# Designing an antibody Fv against a DUF5615 family PIN-like protein

The target is a DUF5615 family PIN-like protein from Bacillaceae.

Target sequence: MKVLLDENITPKVIIYLKRLGHDVESIQSYGLQGISDKEVLELAVREERILITQNGKDFIIQVPPTENAMHHNGLVWLKFHVTKANAEILSVKMNHFFAIESSLRNSIWRVKENLGIFYFQKRYPSPPKELSL

Starting Fv, with VH and VL each numbered sequentially: VH: DVQLQESGPSLVKPSQTLSLTCSVTGDSITSAVYSWIRKFPGNRLEYMGYVFYGGNTNYNPSLKSRISITRDTSKNQYYLDLNSVTTEDTATYYCANGVRDYWGQGTLVTVSA VL: DIVLTQSPATLSVTPGNSVSLSCRASQSSDALSHWYQQKSHESPRLLIKYVEFLESGIPSRFSGSGSGTDFTLSINSVETEDFGMYFCQQNYGKLFTFGGGTKLEIK

All structures and outcomes described here are computed predictions, and none has been tested at the bench.

## CDR-H1 and the VL framework

The first variant changes VH Ala32→Ile, and predicted binding is improved. The alanine, in CDR-H1, has no stable contact with the target, whereas isoleucine just reaches target Leu43 and Glu47. The contact is light, but the larger aliphatic side chain probably covers surface that a methyl group cannot. This variant becomes the template, the design on which further changes are made.

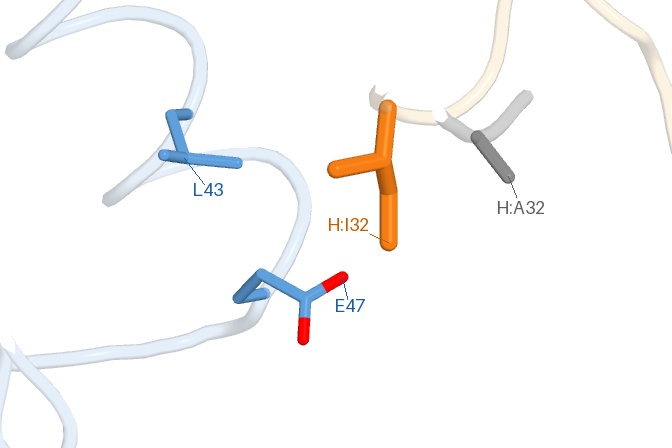
VH Ala32→Ile, with the old side chain in gray, the new one in orange, and target Leu43 and Glu47 in blue. In every panel, a dashed line is a polar contact in that particular model; the text follows the consensus of the predictions, so the two can differ.

With VL Lys49→Leu, predicted binding is greatly reduced. Although it belongs to the framework, the lysine forms a salt bridge with target Glu25, and leucine finds no lasting partner. VH Arg100 switches to Glu25, giving up its own bridge to target Glu47. The likely cost is that the arginine cannot serve both acidic sites, so the template keeps its lysine.

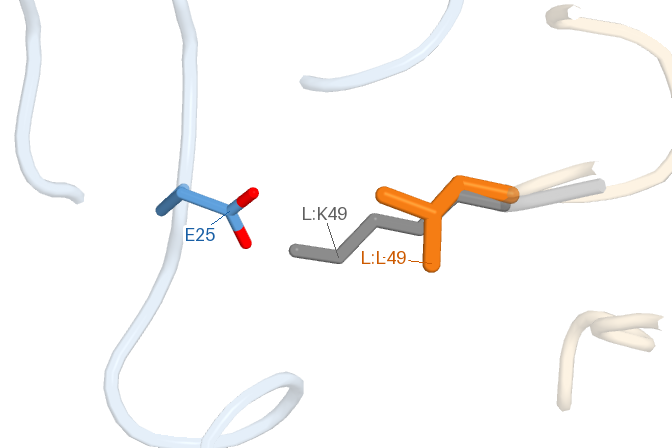
VL Lys49→Leu beside target Glu25.

## CDR-L1 around target Pro11

VL Asp30→Gly reduces predicted binding. The aspartate rests against target Pro11, a contact that glycine loses. Its neighbors adjust: VL Ala31 meets target Pro11 and Ile15, VL Leu32 trades target Ile15 for Gln28, and the backbone hydrogen bond from VL Gly93 to target Gln33 disappears. Glycine may also loosen the loop, and the new contacts apparently do not compensate.

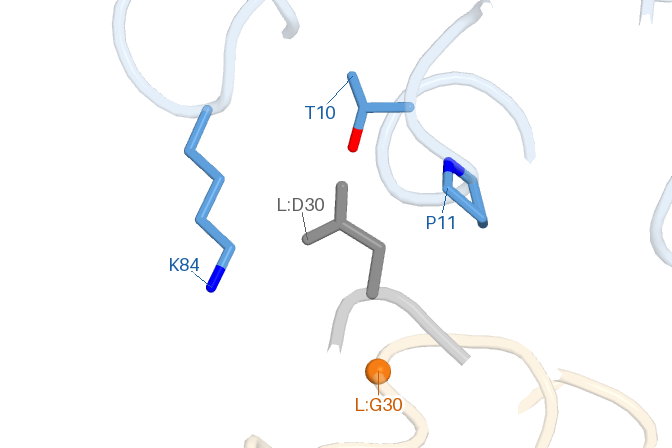
VL Asp30→Gly with target Thr10, Pro11 and Lys84.

Further along the loop, VL Leu32→Tyr also reduces predicted binding. Leucine lies on a hydrophobic patch formed by target Pro11 and Ile15. Tyrosine keeps Pro11, reaches target Ile14, Gln28 and Ser29, and hydrogen bonds to target Ser26, but it leaves Ile15. A wider spread of contacts need not mean a better fit, and the bulky, partly polar ring may suit this patch less well.

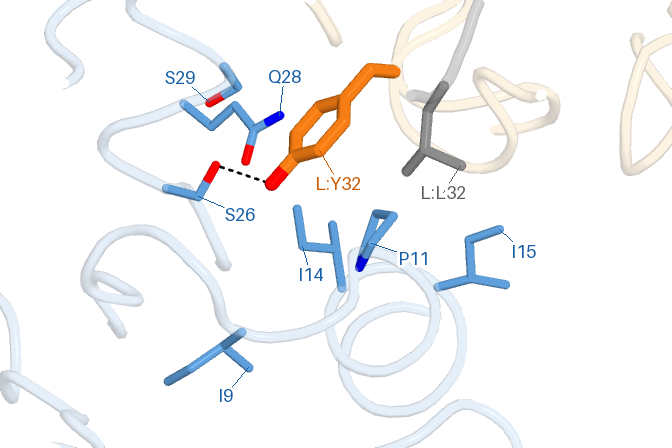
VL Leu32→Tyr among target Pro11, Ile14, Ile15, Ser26, Gln28 and Ser29.

Predicted binding is likewise reduced by VL Leu32→Met. Methionine holds target Pro11 but exchanges Ile15 for Gln28 and Ser29, leaving VL Ala31 and Tyr50 to cover Ile15. In CDR-L3, a backbone hydrogen bond forms between VL Tyr92 and target Gln28 while that between VL Gly93 and target Gln33 is lost. Both replacements suggest that leucine's compact, branched shape fits better than a longer side chain, and it stays.

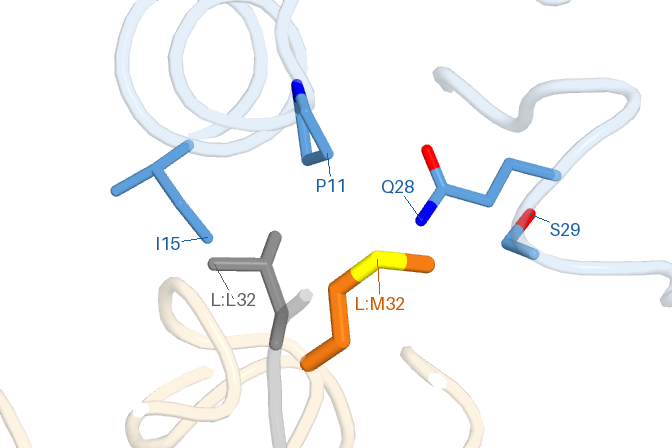
VL Leu32→Met with target Pro11, Ile15, Gln28 and Ser29.

## Loops across VH and VL

Combining VH Tyr53→Phe, VL Asn91→Ser and VL Lys94→Arg leaves predicted binding essentially unchanged. Without its hydroxyl, the VH ring loses a hydrogen bond to target Glu42 but lies against Glu42, Leu43 and Arg46. VL Ser91 preserves the asparagine's hydrogen bond to the backbone of target Ser29 and adds bonds to target Gln28 and Gln33. VL Arg94, like the lysine, only grazes target Gly31 and Gln33. The changes may be individually neutral or may cancel, and the template stays as it is.

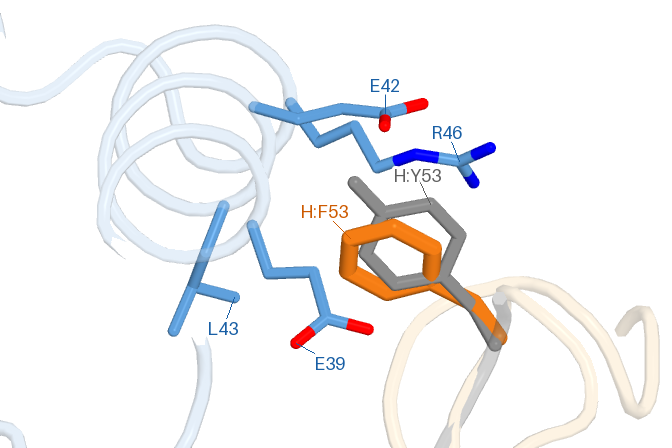
VH Tyr53→Phe near target Glu39, Glu42, Leu43 and Arg46.

When VH Tyr50→Asp, VL Asp30→Asn and VL Phe53→Leu are made together, predicted binding is sharply reduced. In the template, VH Tyr50 touches target Leu32, VL Asp30 touches target Pro11, and VL Phe53 spans target Ile15, Lys18 and Arg19. The variant cannot be placed reliably on the target, so its contacts are unknown. A charge beside a leucine and the loss of aromatic surface are plausible liabilities, but this variant cannot separate them.

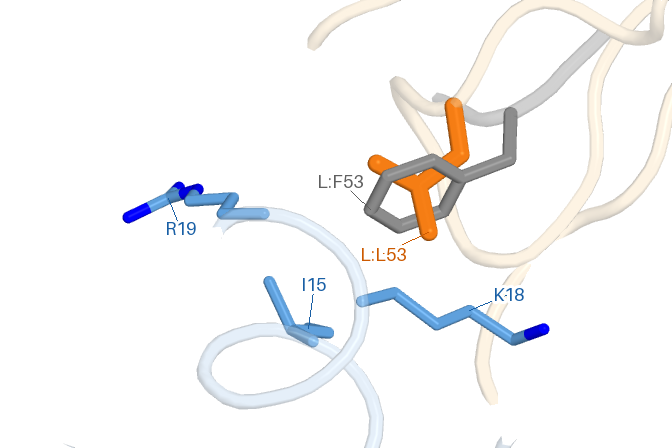
VL Phe53→Leu with target Ile15, Lys18 and Arg19.

The combination of VL Asp30→Ser, Leu32→Glu and Glu52→Pro greatly reduces predicted binding as well. It replaces the residues that cover target Pro11 and Ile15 and removes the acid that pairs with target Arg19. Again, no trustworthy arrangement of the complex emerges. Glutamate would be a poor match for a hydrophobic patch and proline could distort CDR-L2, though neither can be singled out.

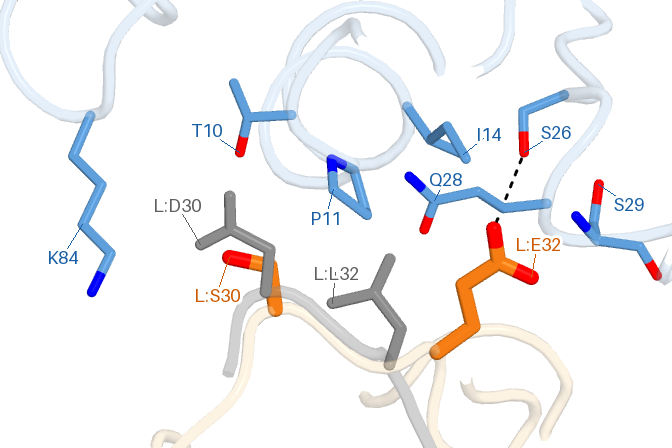
VL Leu32→Glu and Asp30→Ser near target Thr10, Pro11, Ile14, Gln28 and Ser29.

For VH Val33→Thr with VL Tyr50→Arg and VL Phe53→Leu, predicted binding is again greatly reduced. VH Val33 has no persistent contact in the template, but VL Tyr50 sits among target Ile14, Lys18, Glu25 and Ser29, with VL Phe53 alongside. The modelled complex is too uncertain to show what the replacements do. Losing neighboring rings while placing a positive charge near target Lys18 could account for the result. None of these combinations is adopted.

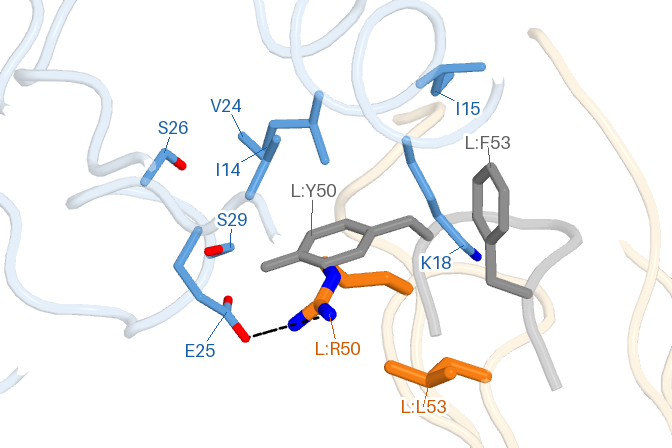
VL Tyr50→Arg and Phe53→Leu with target Ile14, Ile15, Lys18, Glu25 and Ser29.

## The edges at CDR-H1 and CDR-L3

VH Ile32→Tyr reduces predicted binding. The light contacts with target Leu43 and Glu47 give way to contact with target Arg46. Since isoleucine does better than both alanine and tyrosine, size alone is not the explanation. A medium aliphatic side chain seems to fit a space that alanine cannot reach and the ring cannot easily enter.

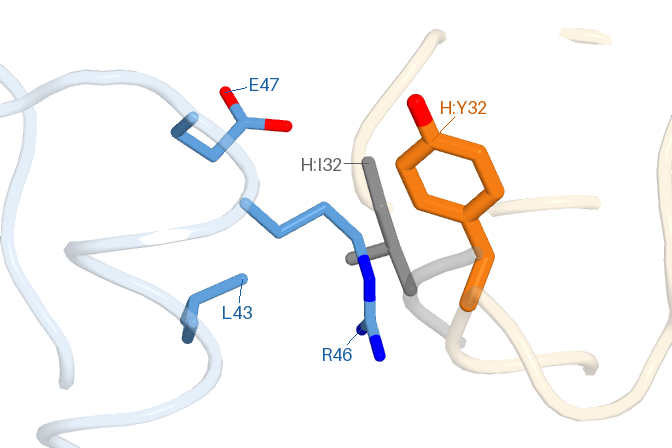
VH Ile32→Tyr beside target Leu43, Arg46 and Glu47.

Made on its own, VL Lys94→Arg leaves predicted binding about the same. Lysine brushes target Gly31 and Gln33, while arginine settles more fully against Gln33, and elsewhere VH Tyr53 picks up target Leu43. Neither basic side chain forms a salt bridge with the target, which may be why they are interchangeable. The template retains lysine.

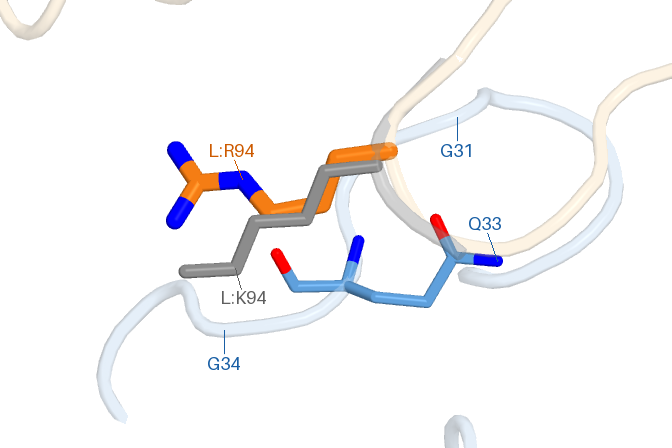
VL Lys94→Arg next to target Gly31, Gln33 and Gly34.

## CDR-L2 and CDR-L3 side chains

Predicted binding is reduced with VL Tyr50→Lys. The tyrosine combines packing against target Ile14, Lys18, Glu25 and Ser29 with hydrogen bonds to Glu25 and Ser29. Lysine still touches Ile14 and Lys18 and makes a salt bridge to Glu25, but it loses Ser29. Even with a new hydrogen bond from VH Thr30 to target Arg46, the charge pair appears not to replace what the ring and hydroxyl provide.

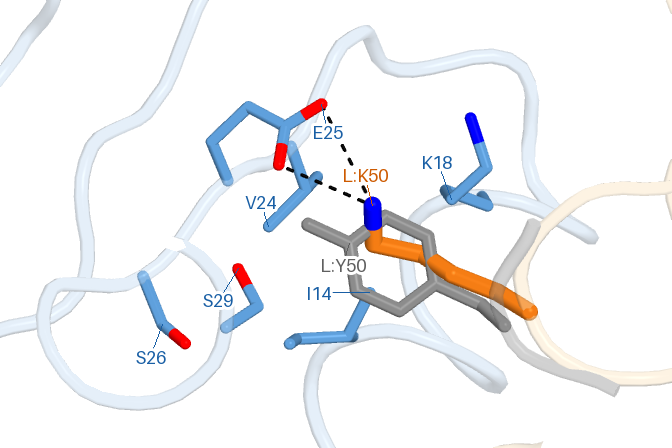
VL Tyr50→Lys among target Ile14, Lys18, Glu25 and Ser29.

VL Phe53→Leu, now made alone, greatly reduces predicted binding. Phenylalanine lies across Ile15, Lys18 and Arg19 on a target helix, where a flat ring can cover the aliphatic stems of the basic residues. Leucine no longer reaches Arg19. In addition, VL Leu32 loses target Ile15 and VL Tyr50 loses its packing against target Glu25, suggesting that the ring helps seat its neighbors. This change could therefore explain much of the loss in the earlier combinations that contain it.

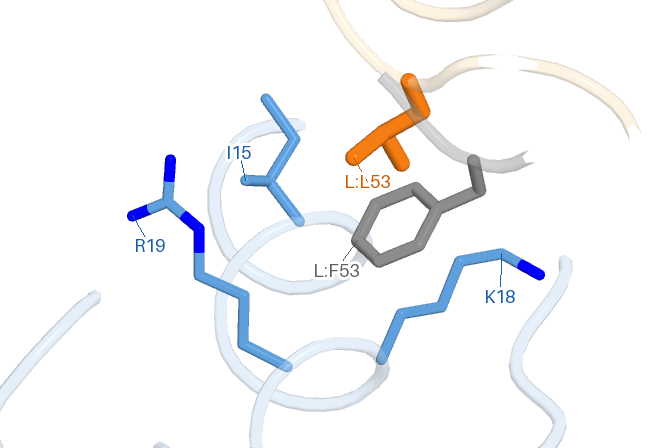
VL Phe53→Leu against target Ile15, Lys18 and Arg19.

In CDR-L3, VL Gly93→Glu leaves predicted binding effectively unchanged. The glycine's backbone hydrogen bond to target Gln33 goes, and glutamate makes no consistent contact in its place. That bond seems to contribute little, but with nothing gained, glycine remains in the template.

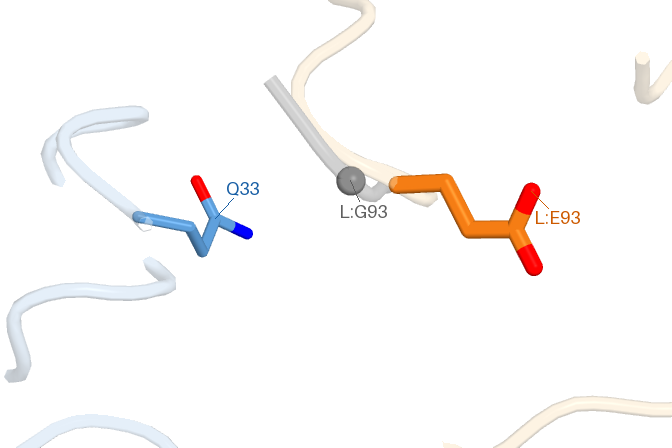
VL Gly93→Glu beside target Gln33.

Back in CDR-L2, VL Phe53→Ile brings a large reduction in predicted binding. Isoleucine keeps only target Lys18, losing Ile15 and Arg19. VL Leu32 and Tyr50 lose the same packing as in the leucine variant, while VL Tyr92 gains a contact with target Gln28. Hydrophobicity alone appears insufficient here, as neither aliphatic replacement has the ring's breadth.

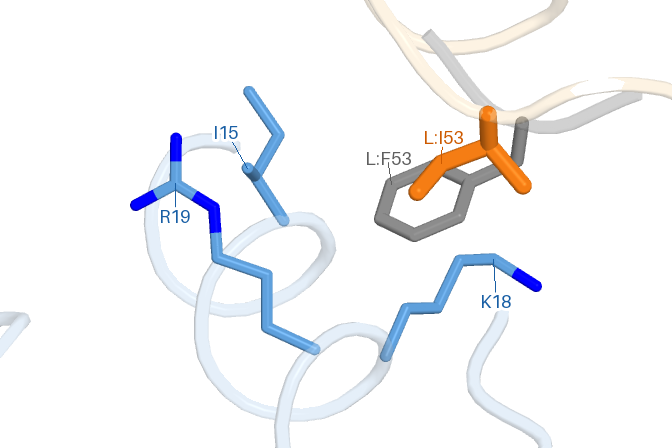
VL Phe53→Ile with target Ile15, Lys18 and Arg19.

With VL Tyr50→Trp, predicted binding is strongly reduced. Tryptophan still contacts target Ile14, Lys18 and Ser29, but it loses target Glu25 altogether, along with the hydrogen bond to Ser29. Lysine at this position keeps a polar link to Glu25 and costs less. That link may thus matter more than aromatic character, although the bulk of the indole could also contribute.

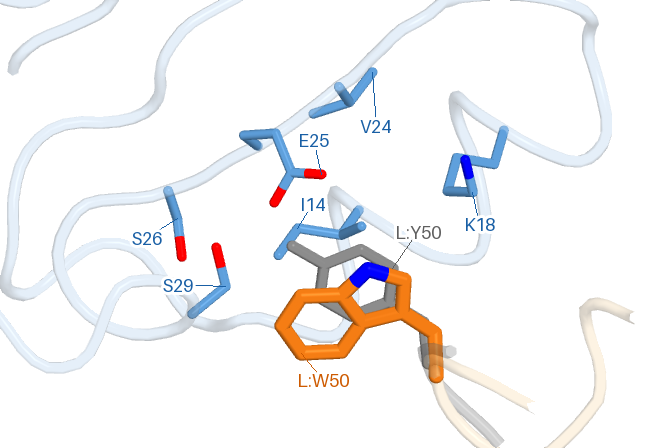
VL Tyr50→Trp among target Ile14, Lys18, Glu25 and Ser29.

## CDR-H1, CDR-H2 and CDR-L3

VH Ile29→Val, VH Tyr53→Phe and VL Asn91→Ser together improve predicted binding, and this variant becomes the template. VH Phe53 gives up the hydrogen bond to target Glu42 and lies against target Glu39, Leu43 and Arg46. VL Ser91 touches target Ser29 without the asparagine's hydrogen bond. Nearby, VL Ala31 gains target Pro11 and Ile15, VL Leu32 moves from target Ile15 to Gln28, and VL Gly93 loses its bond to target Gln33.

Neither isoleucine nor valine at VH position 29 has a stable target contact. The other two changes gave no improvement alongside VL Lys94→Arg, so valine may help indirectly by adjusting CDR-H1. It is never tested alone, however, and the contacts do not explain the difference, so the credit belongs to the combination.

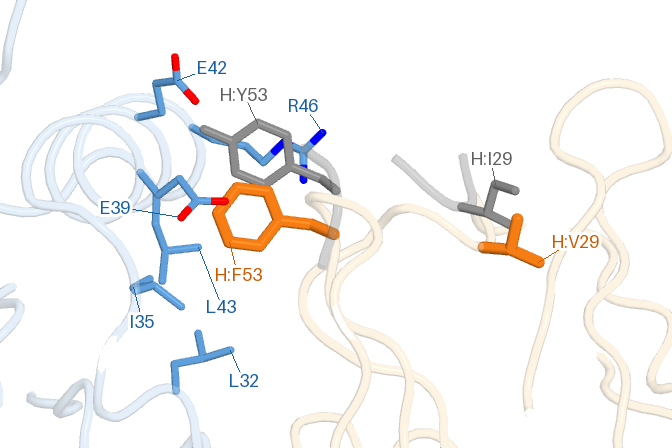
VH Tyr53→Phe and Ile29→Val with target Leu32, Ile35, Glu39, Glu42, Leu43 and Arg46.

## The whole interface

The best design carries VH Ile29→Val, Ala32→Ile and Tyr53→Phe, plus VL Asn91→Ser. Its predicted binding is greatly improved over the starting Fv, and its interface is modelled with confidence.

Final Fv: VH: DVQLQESGPSLVKPSQTLSLTCSVTGDSVTSIVYSWIRKFPGNRLEYMGYVFFGGNTNYNPSLKSRISITRDTSKNQYYLDLNSVTTEDTATYYCANGVRDYWGQGTLVTVSA VL: DIVLTQSPATLSVTPGNSVSLSCRASQSSDALSHWYQQKSHESPRLLIKYVEFLESGIPSRFSGSGSGTDFTLSINSVETEDFGMYFCQQSYGKLFTFGGGTKLEIK

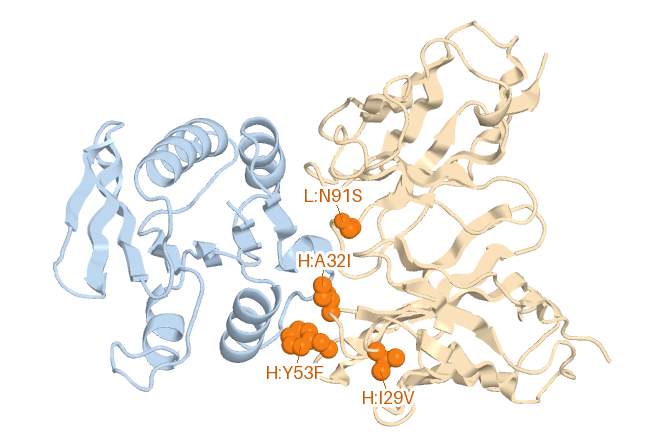
The final complex, with the target in pale blue, the Fv in pale orange, and side chains that differ from the start as orange spheres.

The predictions are most demanding in and beside CDR-L2. They favor phenylalanine at VL 53 across target Ile15, Lys18 and Arg19, tyrosine at VL 50 to hydrogen bond with target Glu25 and Ser29, and lysine at VL 49 to pair with Glu25, leaving VH Arg100 free for target Glu47. VL Glu52 also pairs with target Arg19, though its contribution is not isolated. Around target Pro11, they prefer leucine at VL 32 and aspartate over glycine at VL 30. In the final model, that aspartate hydrogen bonds to target Thr10 and forms a salt bridge with target Lys12.

On the VH side, the predictions favor a medium aliphatic residue at position 32, where isoleucine ends up against target Tyr30 and Glu47. They also favor VH Phe53 along target Glu39, Leu43 and Arg46 when it comes with VH Val29 and VL Ser91. VL 93 and 94 tolerate the changes tried. The changes they argue against are removing the charge at VL 49, replacing the VL 53 ring with an aliphatic side chain, giving up the polar contacts at VL 50, and putting a longer side chain than isoleucine or leucine at position 32 of either chain.